The target was a nucleotidyltransferase family protein from Pseudomonadota.

Target sequence: MKAFILAAGRGQRLQPLTNHTPKPLVEVHGKPLLLHHLLALKKAGFRDIVINVSWLGEQIIDFLKSQTPSGLHITISDERNQALETGGGMLKALKYLGESPFLSINADVFTDIDYSLLKKPSLNNDLLRLVLVPNPEHNRAGDFSIVQNRLCQATANQQTYTYSGIGIYSPVLYHSVQHRRNEPFSVVPLIHQAIKNKQAGGYIYTGHWTDVGTIERFAELNQR

Starting nanobody, numbered sequentially along the chain: AVQLQASGGGFVQPGGSLRLSCAASGFTFSTYGMGWFRQAPGKEREFVSAILWSGGSTYYADSVKGRFTISRDNSKNTVYLQMNSLRAEDTATYYCARADHYTITSGGLYPDADVWGQGTQVTVSS

Predicted starting complex, target first:
């Protein structure tokens, strides 16, 4: 199973820190966020990892050349020529990810989840399975509901959860949007279509998870 | 049309120097990484050197480290390979290439090219 790390984000809410340091290289507990993910993926038995880059991408490439743990094979998808967003970035990366389900990880996440639990040879009829977390204070409304591991649209009369930035995606999800190659677009409409077609699963993770999205959250995380 | 024109090859004695140039056209040169590869007769094409789009990050095969220097001039859409202390084993056709993506394995970074120049011959003989 291959993994995809989304590392092309600008990190605007971490400015001025991210004016000179790309968000995936911001240090948490003495290590860059990206290194935390690489070590966790290696521990879980992943070998083939695709990473997209854009903002300050040369620093990310230099870091990966010097600091990639042994035994990993890294393919770098270069989005410097145009911002592609999550959906566009995944679509571009499919030629490196192949035709099997892959684990997608947002680089700005800090978590203790065991990635070996997400290694799936097949999703059967599902096109995606998302890892959800309890709603943090900055997203109290949540993103989705979940019933018996089936992902549902968030409604006012159901418990909601937040998408962790970690999920398993099938390349089949993108078959209907191949004409959008090299266009920026969000993955969110594809997720909602998969929900509507009953092809979307999910899991709830209640362990440690933080999206490092602001200077305040970054500072709090490093004081733990 | 995307084009890469390599030049500067020739005959040189061991210990000599050559400077290769690769002129690029038909794309936004300053946004792409570039590389040099070489192929000796009867052998597979092999990586020599790479340079990222700003010119600040450079990478070398172990066999050429300390002897070869890659550089670029984004105002002239040109990448260079300065080859010093040349050896017989450096004899090959040298190709410049535009990087599409990059691969990192144990101990090395390699550009994966989508556009190739036609090459320039370097011959090192005593």
């Amino acid at each position: 199973m291959k993994a995809f790390i989304l590392a092309a984000g600008r990190g605007q809410r971490l400015q001025p820190l991210t004016n000179h340091t790309p968000k995936p290289l911001v240090e948490v507990h003495g290590k860059p966020l990206l290194l935390h993910h690489l070590l966790a993926l290696k521990k879980a038995g992943f070998r083939d990892i695709v990473i997209n880059v854009s903002w300050l991408g040369e620093q990310i490439i230099d870091f990966l050349k010097s600091q990639t743990p042994s035994g990993l094979h890294i393919t770098i998808s270069d989005e410097r020529n145009q911002a592609l967003e999550t959906g566009g970035g995944m679509l571009k990366a499919l030629k490196y990810l192949g035709e099997s389900p892959f684990l997608s990880i947002n680089a700005d996440v800090f978590t203790d989840i065991d990635y070996s639990l997400l290694k799936k040879p097949s999703l059967n009829n599902d096109l995606l399975r998302l890892v959800l977390v309890p709603n943090p204070e900055h997203n109290r409304a949540g993103d989705f509901s979940i019933v018996q591991n089936r992902l549902c649209q968030a409604t006012a009369n159901q418990q909601t959860y937040t998408y962790s930035g970690i999920g398993i995606y099938s390349p089949v999800l993108y078959h209907s949007v191949q004409h959008r190659r090299n266009e920026p677009f969000s993955v969110v409409p594809l997720i909602h279509q998969a929900i509507k077609n009953k092809q979307a699963g999910g899991y709830i993770y209640t362990g440690h998870w933080t999206d490092v999205g602001t200077i305040e959250r970054f500072a709090e995380l490093n004081q733990r | 049309a995307v084009q890469l024109q390599a030049s500067g090859g020739g005959f040189v004695q061991p210990g000599g120097s050559l400077r290769l140039s690769c002129a690029a056209s038909g794309f936004t040169f300053s946004t792409y990484g570039m590389g040099w590869f070489r192929q000796a007769p009867g052998k597979e094409r092999e990586f020599v050197s790479a340079i990222l789009w700003s010119g600040g990050s450079t990478y070398y095969a172990d066999s050429v480290k300390g002897r070869f220097t890659i550089s670029r001039d984004n105002s002239k859409n040109t990448v260079y390979l300065q080859m010093n202390s040349l050896r017989a084993e450096d004899t090959a056709t040298y190709y410049c290439a535009r990087a599409d993506h990059y691969t990192i394995t144990s101990g090395g970074l390699y550009p994966d090219a989508d556009v190739w120049g036609q090459g320039t011959q370097v011959t090192v003989s005593s």

All structures and binding changes described here were computed predictions, and none was measured in the lab.

The first variant carried T31Y, and predicted binding to the target dropped sharply. Thr31, in the binder's CDR1, had formed a hydrogen bond with target Asn81. With tyrosine there, the binder could not be placed reliably on the target, perhaps because the ring was too bulky for a site occupied by a small polar side chain.

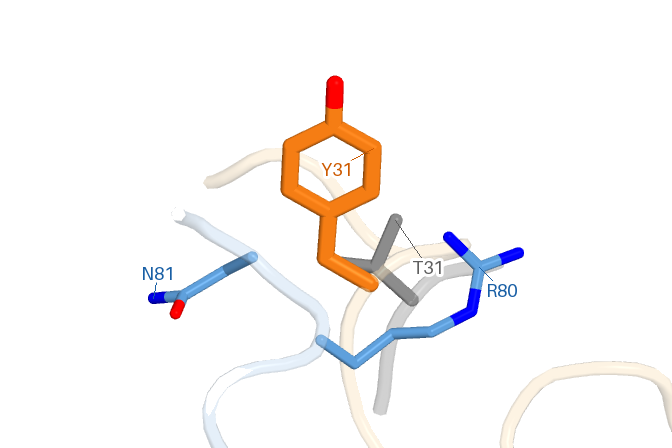
T31Y beside target Arg80 and Asn81, with the old side chain in gray, the new one in orange and target residues in blue. In every panel, a dashed line is a polar contact in that particular model; the text counts only contacts that most of the models share.

Swapped into the starting design, Y32S severely impaired modelled binding. The ring of Tyr32 in CDR1 had rested against target Asn81, and the serine variant had no well-defined binding mode. Serine kept a hydroxyl but probably lacked the bulk to replace the ring.

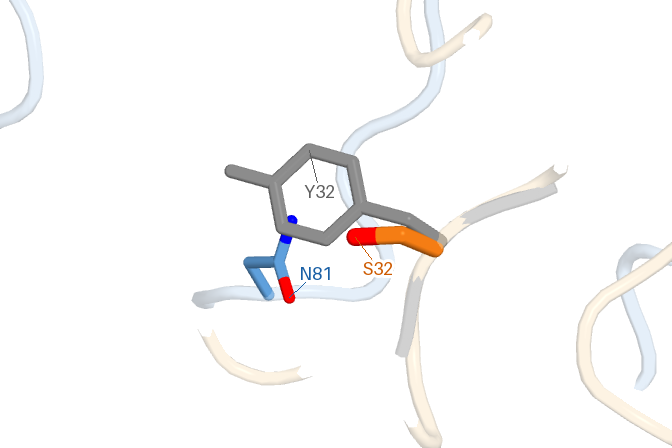
Y32S near target Asn81, with the variant overlaid on the earlier design's pose.

After S30K, predicted binding to the target improved. Ser30 in CDR1 had made a backbone hydrogen bond to target Arg80, whereas Lys30 had no lasting contact. Elsewhere, Tyr102 in CDR3 gained packing against target Asp78, so the benefit may have been indirect. S30K was carried forward.

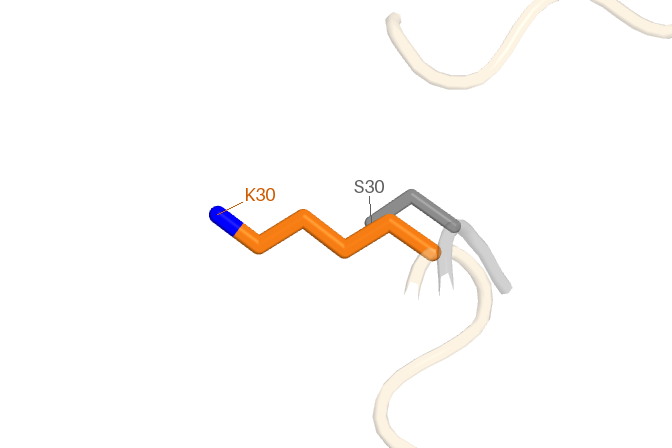
S30K, with no target residue close enough to be drawn.

Predicted affinity for the T31Y variant, now built on Lys30, went down steeply. In this background binder Thr31 only grazed target Arg80 and Asn81, yet tyrosine again left the complex uncertain. That pointed toward crowding or a disturbed loop, more than the loss of a hydrogen bond.

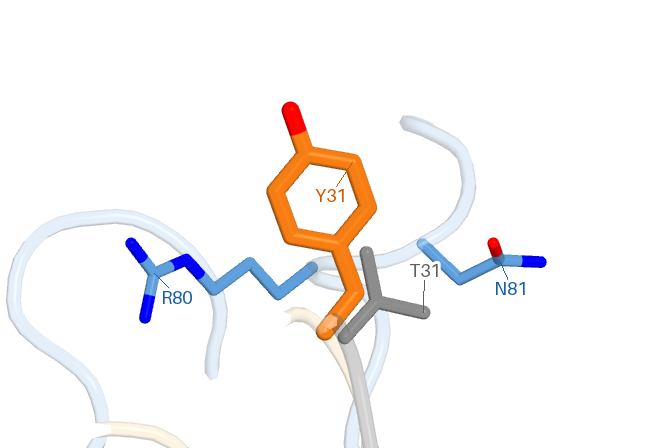
T31Y beside target Arg80 and Asn81.

L52H and D100E were tried together, and modelled binding fell far below that of the best design so far. Leu52 in CDR2 had lain against target Glu58 and Ile61, while Asp100 in CDR3 had formed a salt bridge with target Lys95 and a hydrogen bond with Tyr96. No dependable arrangement emerged for the variant. Histidine added polarity at a partly hydrophobic contact and glutamate lengthened the acidic side chain, so either could have been responsible.

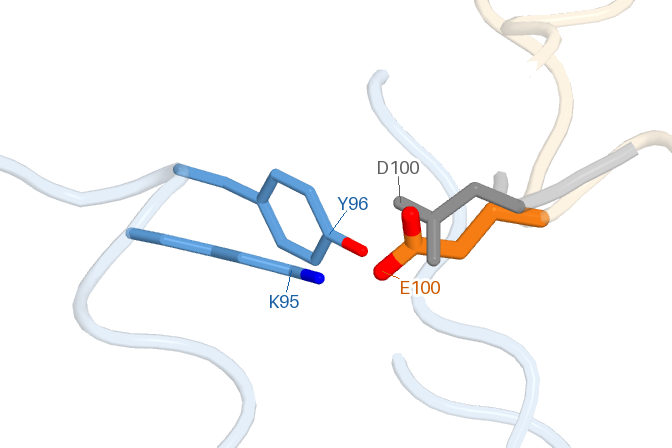
D100E near target Lys95 and Tyr96, with the variant overlaid on the earlier design's pose.

Introduced into the best design so far, Y32M and L109H greatly weakened predicted binding. Binder Tyr32 had no persistent target contact at this stage, while Leu109 in CDR3 had leaned on target Lys65. The variant's placement was unresolved. Histidine may have suited the lysine's hydrocarbon stem poorly, or methionine may have unsettled CDR1, but the effects could not be separated.

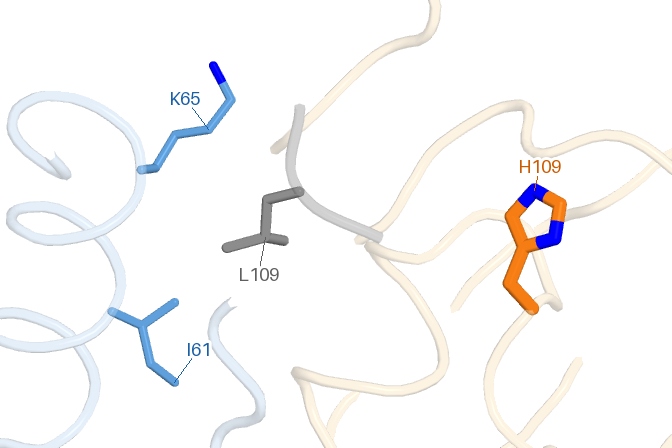
L109H near target Ile61 and Lys65, with the variant overlaid on the earlier design's pose.

With D100E and I104L, both in CDR3, computed binding was much reduced. Glu100 gave up target Lys95 and Tyr96 for a salt bridge with Lys92, a hydrogen bond with Asn81 and a backbone pairing with Asp78. Leu104 kept the isoleucine's contacts with target Leu64 and Ile74, including the backbone hydrogen bond, but touched Lys65 instead of Ile76. Binder His101 picked up target Ser77 and Lys92, while Tyr102 lost target Ile61 and Asp78, and Thr105 lost target His73. The new contacts apparently did not compensate for the old ones.

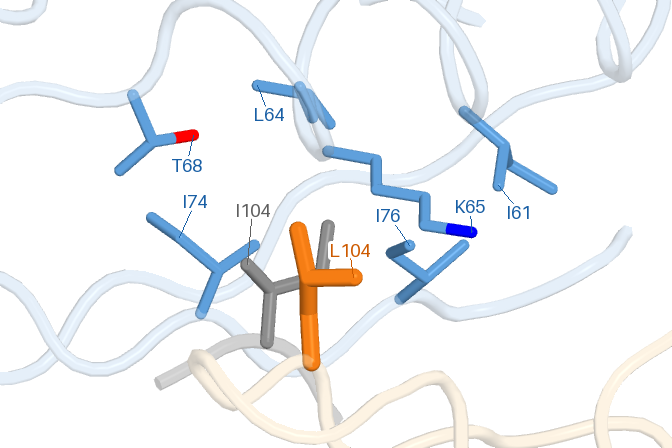
I104L among target Ile61, Leu64, Lys65, Thr68, Ile74 and Ile76.

Predicted affinity for the T103S variant went down markedly. Thr103 in CDR3 had sat against target His73, and removing just its methyl group left no convincing complex. Threonine's branched side chain favors an extended backbone, so it may have helped its neighbors Tyr102 and Ile104 pair with the target strand at Ile76 and Ile74.

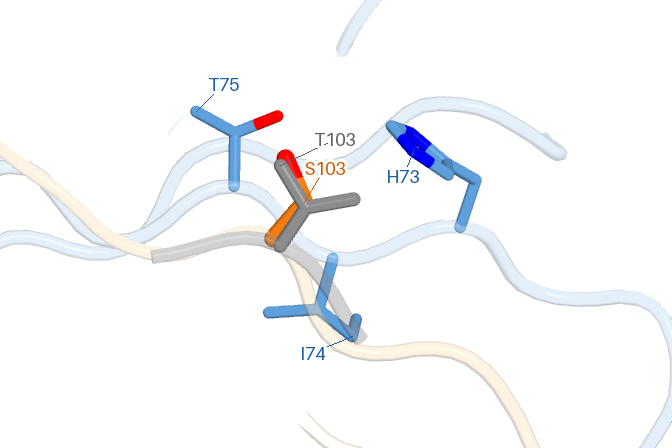
T103S beside target His73, Ile74 and Thr75.

D100A was tried next, and modelled binding dropped heavily. Alanine removed the CDR3 carboxylate that had engaged target Lys95 and Tyr96, and the binder's position became uncertain. As a lone substitution, it suggested that these polar contacts were an important anchor.

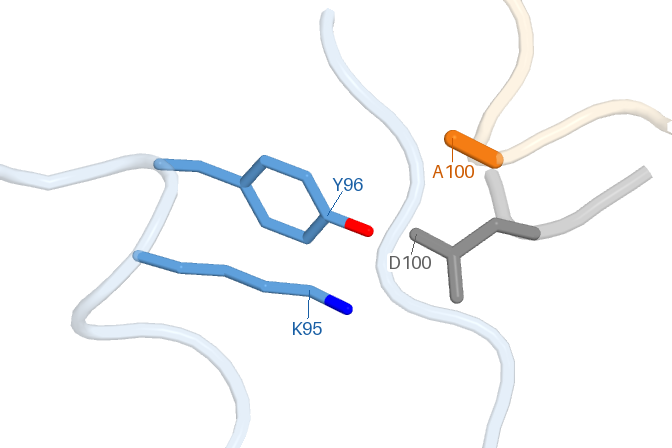
D100A beside target Lys95 and Tyr96.

Swapped into the best design so far, Y32T and D100N strongly impaired predicted binding. The variant did not settle into a clear orientation. Asparagine was close in size to binder Asp100 but lacked the charge for a salt bridge with target Lys95. Binder Tyr32, though not steadily touching the target, lost its ring at the same time, so the drop could not be assigned to charge alone.

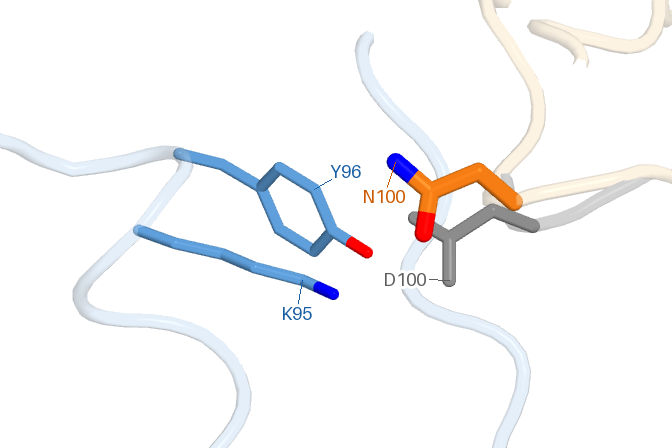
D100N near target Lys95 and Tyr96, with the variant overlaid on the earlier design's pose.

After G108Y, predicted binding to the target was reduced. Gly108 in CDR3 had only brushed target Lys65, and the tyrosine found no stable partner. Binder Asp100 switched from target Lys95 to Lys92, and His101 gained target Ser77 and Lys92. Meanwhile, binder Tyr102 and Ile104 lost their packing against target Asp78 and Ile74, respectively. Replacing the flexible glycine probably shifted the loop.

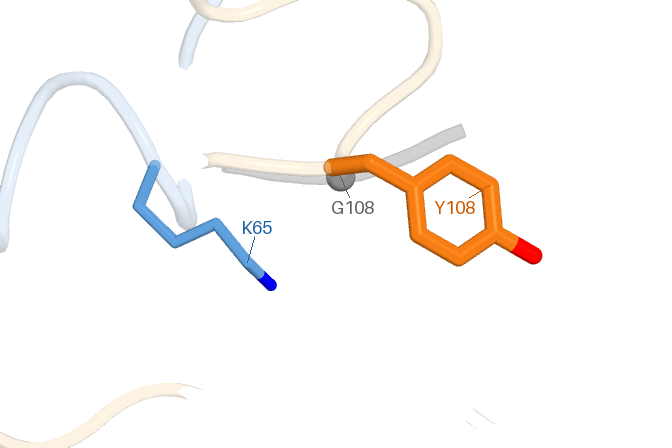
G108Y near target Lys65.

Predicted affinity for the Y110R variant went up. Neither tyrosine nor arginine at this CDR3 position held a steady contact with the target, and the only contact change was that binder Trp53 stopped packing against target Asp78. The contacts did not explain the gain. Y110R joined S30K in the best design so far.

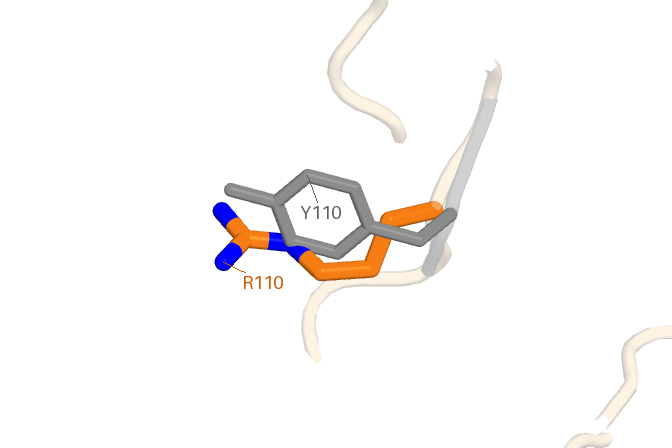
Y110R, with no target residue close enough to be drawn.

When G107D was tried, modelled binding dropped sharply. Position 107 in CDR3 had no regular target partner before or after. However, binder Asp100 lost its salt bridge to target Lys95, and both it and His101 lost hydrogen bonds to target Tyr96. Asp100 instead engaged target Lys92 and the Asp78 backbone, while binder Trp53 regained Asp78. A similar move toward Lys92 had accompanied the declines with G108Y and with D100E plus I104L, suggesting a less favorable seating of the loop.

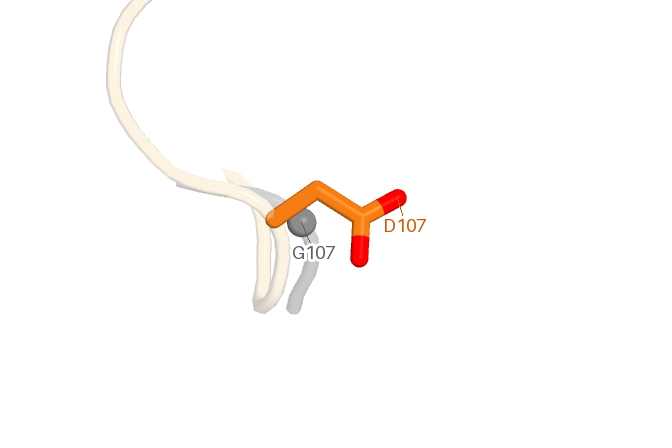
G107D, with no target residue close enough to be drawn.

Introduced together into the best design so far, G107D and L109F boosted predicted binding. In CDR3, Asp107 still had no steady partner, but Phe109 reached target Ile61 as well as the Lys65 that leucine had touched. Binder Thr31 lost a hydrogen bond to target Asn81, and Thr103 and Ile104 lost packing against target His73 and Ile76, respectively. Since G107D alone had fared badly, phenylalanine made the difference, plausibly by covering more of the helix's hydrophobic face. Whether Asp107 helped in its presence was untested. Both substitutions were carried forward.

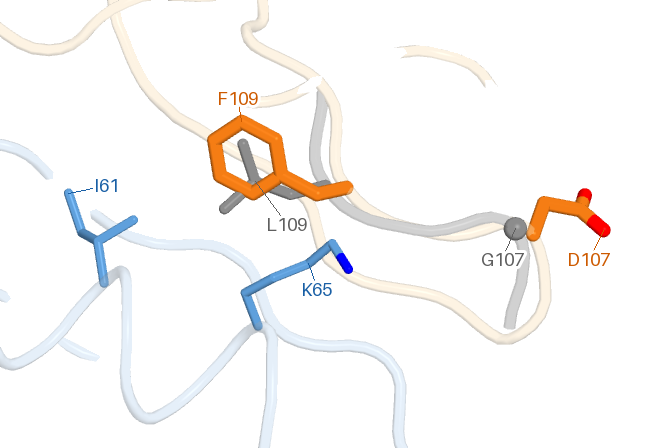
L109F and G107D, shown with target Ile61 and Lys65.

Predicted affinity for the Y32S variant of this updated design went down steeply. Tyr32 in CDR1 had by now come to lie against target Arg80, and serine again left the binding mode undefined. The ring seemed to matter whichever target residue it touched, perhaps because it also supported the binder's own loops.

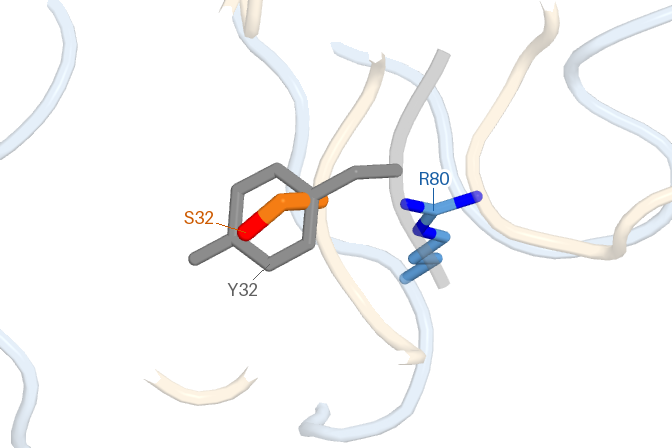
Y32S beside target Arg80.

Y59N was tried, and computed binding fell by a wide margin. Tyr59 in CDR2 had hydrogen-bonded to target Asp62 and packed against Lys65, and the variant gave no trustworthy complex. Asparagine could still offer hydrogen bonds, but probably had neither the reach nor the flat surface to do both jobs.

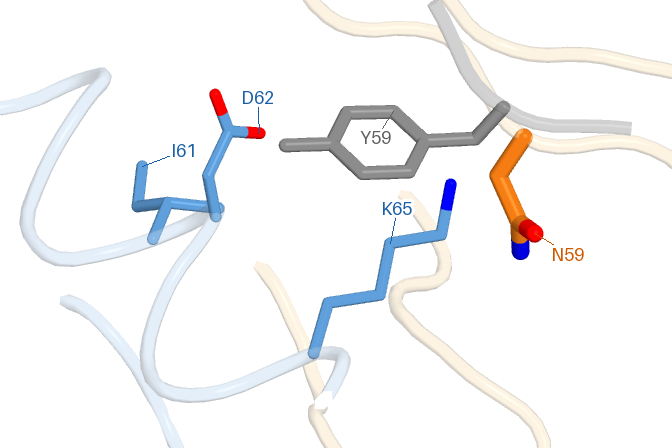
Y59N near target Ile61, Asp62 and Lys65.

The best design overall carried S30K, G107D, L109F and Y110R. Its predicted binding was far better than that of the starting nanobody, and its interface was modelled with confidence.

Final sequence: AVQLQASGGGFVQPGGSLRLSCAASGFTFKTYGMGWFRQAPGKEREFVSAILWSGGSTYYADSVKGRFTISRDNSKNTVYLQMNSLRAEDTATYYCARADHYTITSDGFRPDADVWGQGTQVTVSS

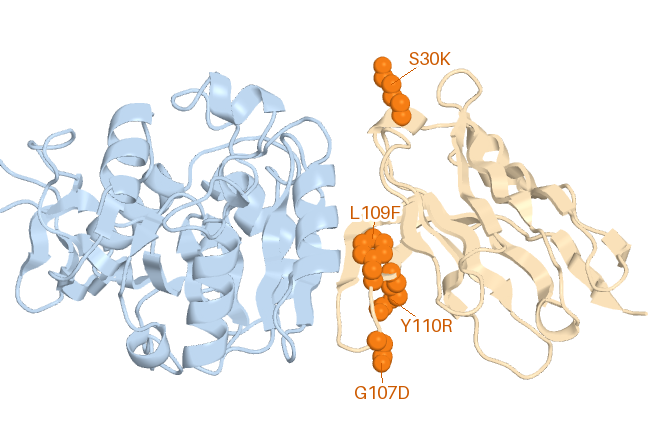
The final complex, with the target in pale blue, the binder in pale orange and side chains that differ from the start as orange spheres.

The predictions favored a binder that covered the target helix from Gly57 to Lys65 and paired with the adjacent strand. On the helix, binder Leu52, Trp53 and Phe109 supplied hydrophobic packing around target Ile61, with an aromatic ring preferred to leucine at 109 when Asp107 was present. Binder Trp53 and Ser54 hydrogen-bonded to target Glu58, as Ser57 and Tyr59 did to target Asp62. Along the strand, binder Tyr102 and Ile104 combined bulky side chains with backbone bonds to target Ile76 and Ile74, and Thr105 met target His73. A short acidic side chain was favored at binder position 100, where aspartate bridged target Arg80 and Lys95 and, with His101, held target Tyr96. Several of these roles rested on modelled contacts alone, since the positions were never varied singly.

The predictions also favored keeping threonine at binder positions 31 and 103 and tyrosine at 32 and 59, along with Lys30 and Arg110, which helped without any steady contact. The changes to avoid were a bulky ring at 31 or 108, a small side chain at 32 or 59, loss of the carboxylate at 100, Asp107 without Phe109, and CDR3 substitutions that drew position 100 away from target Lys95 toward Lys92.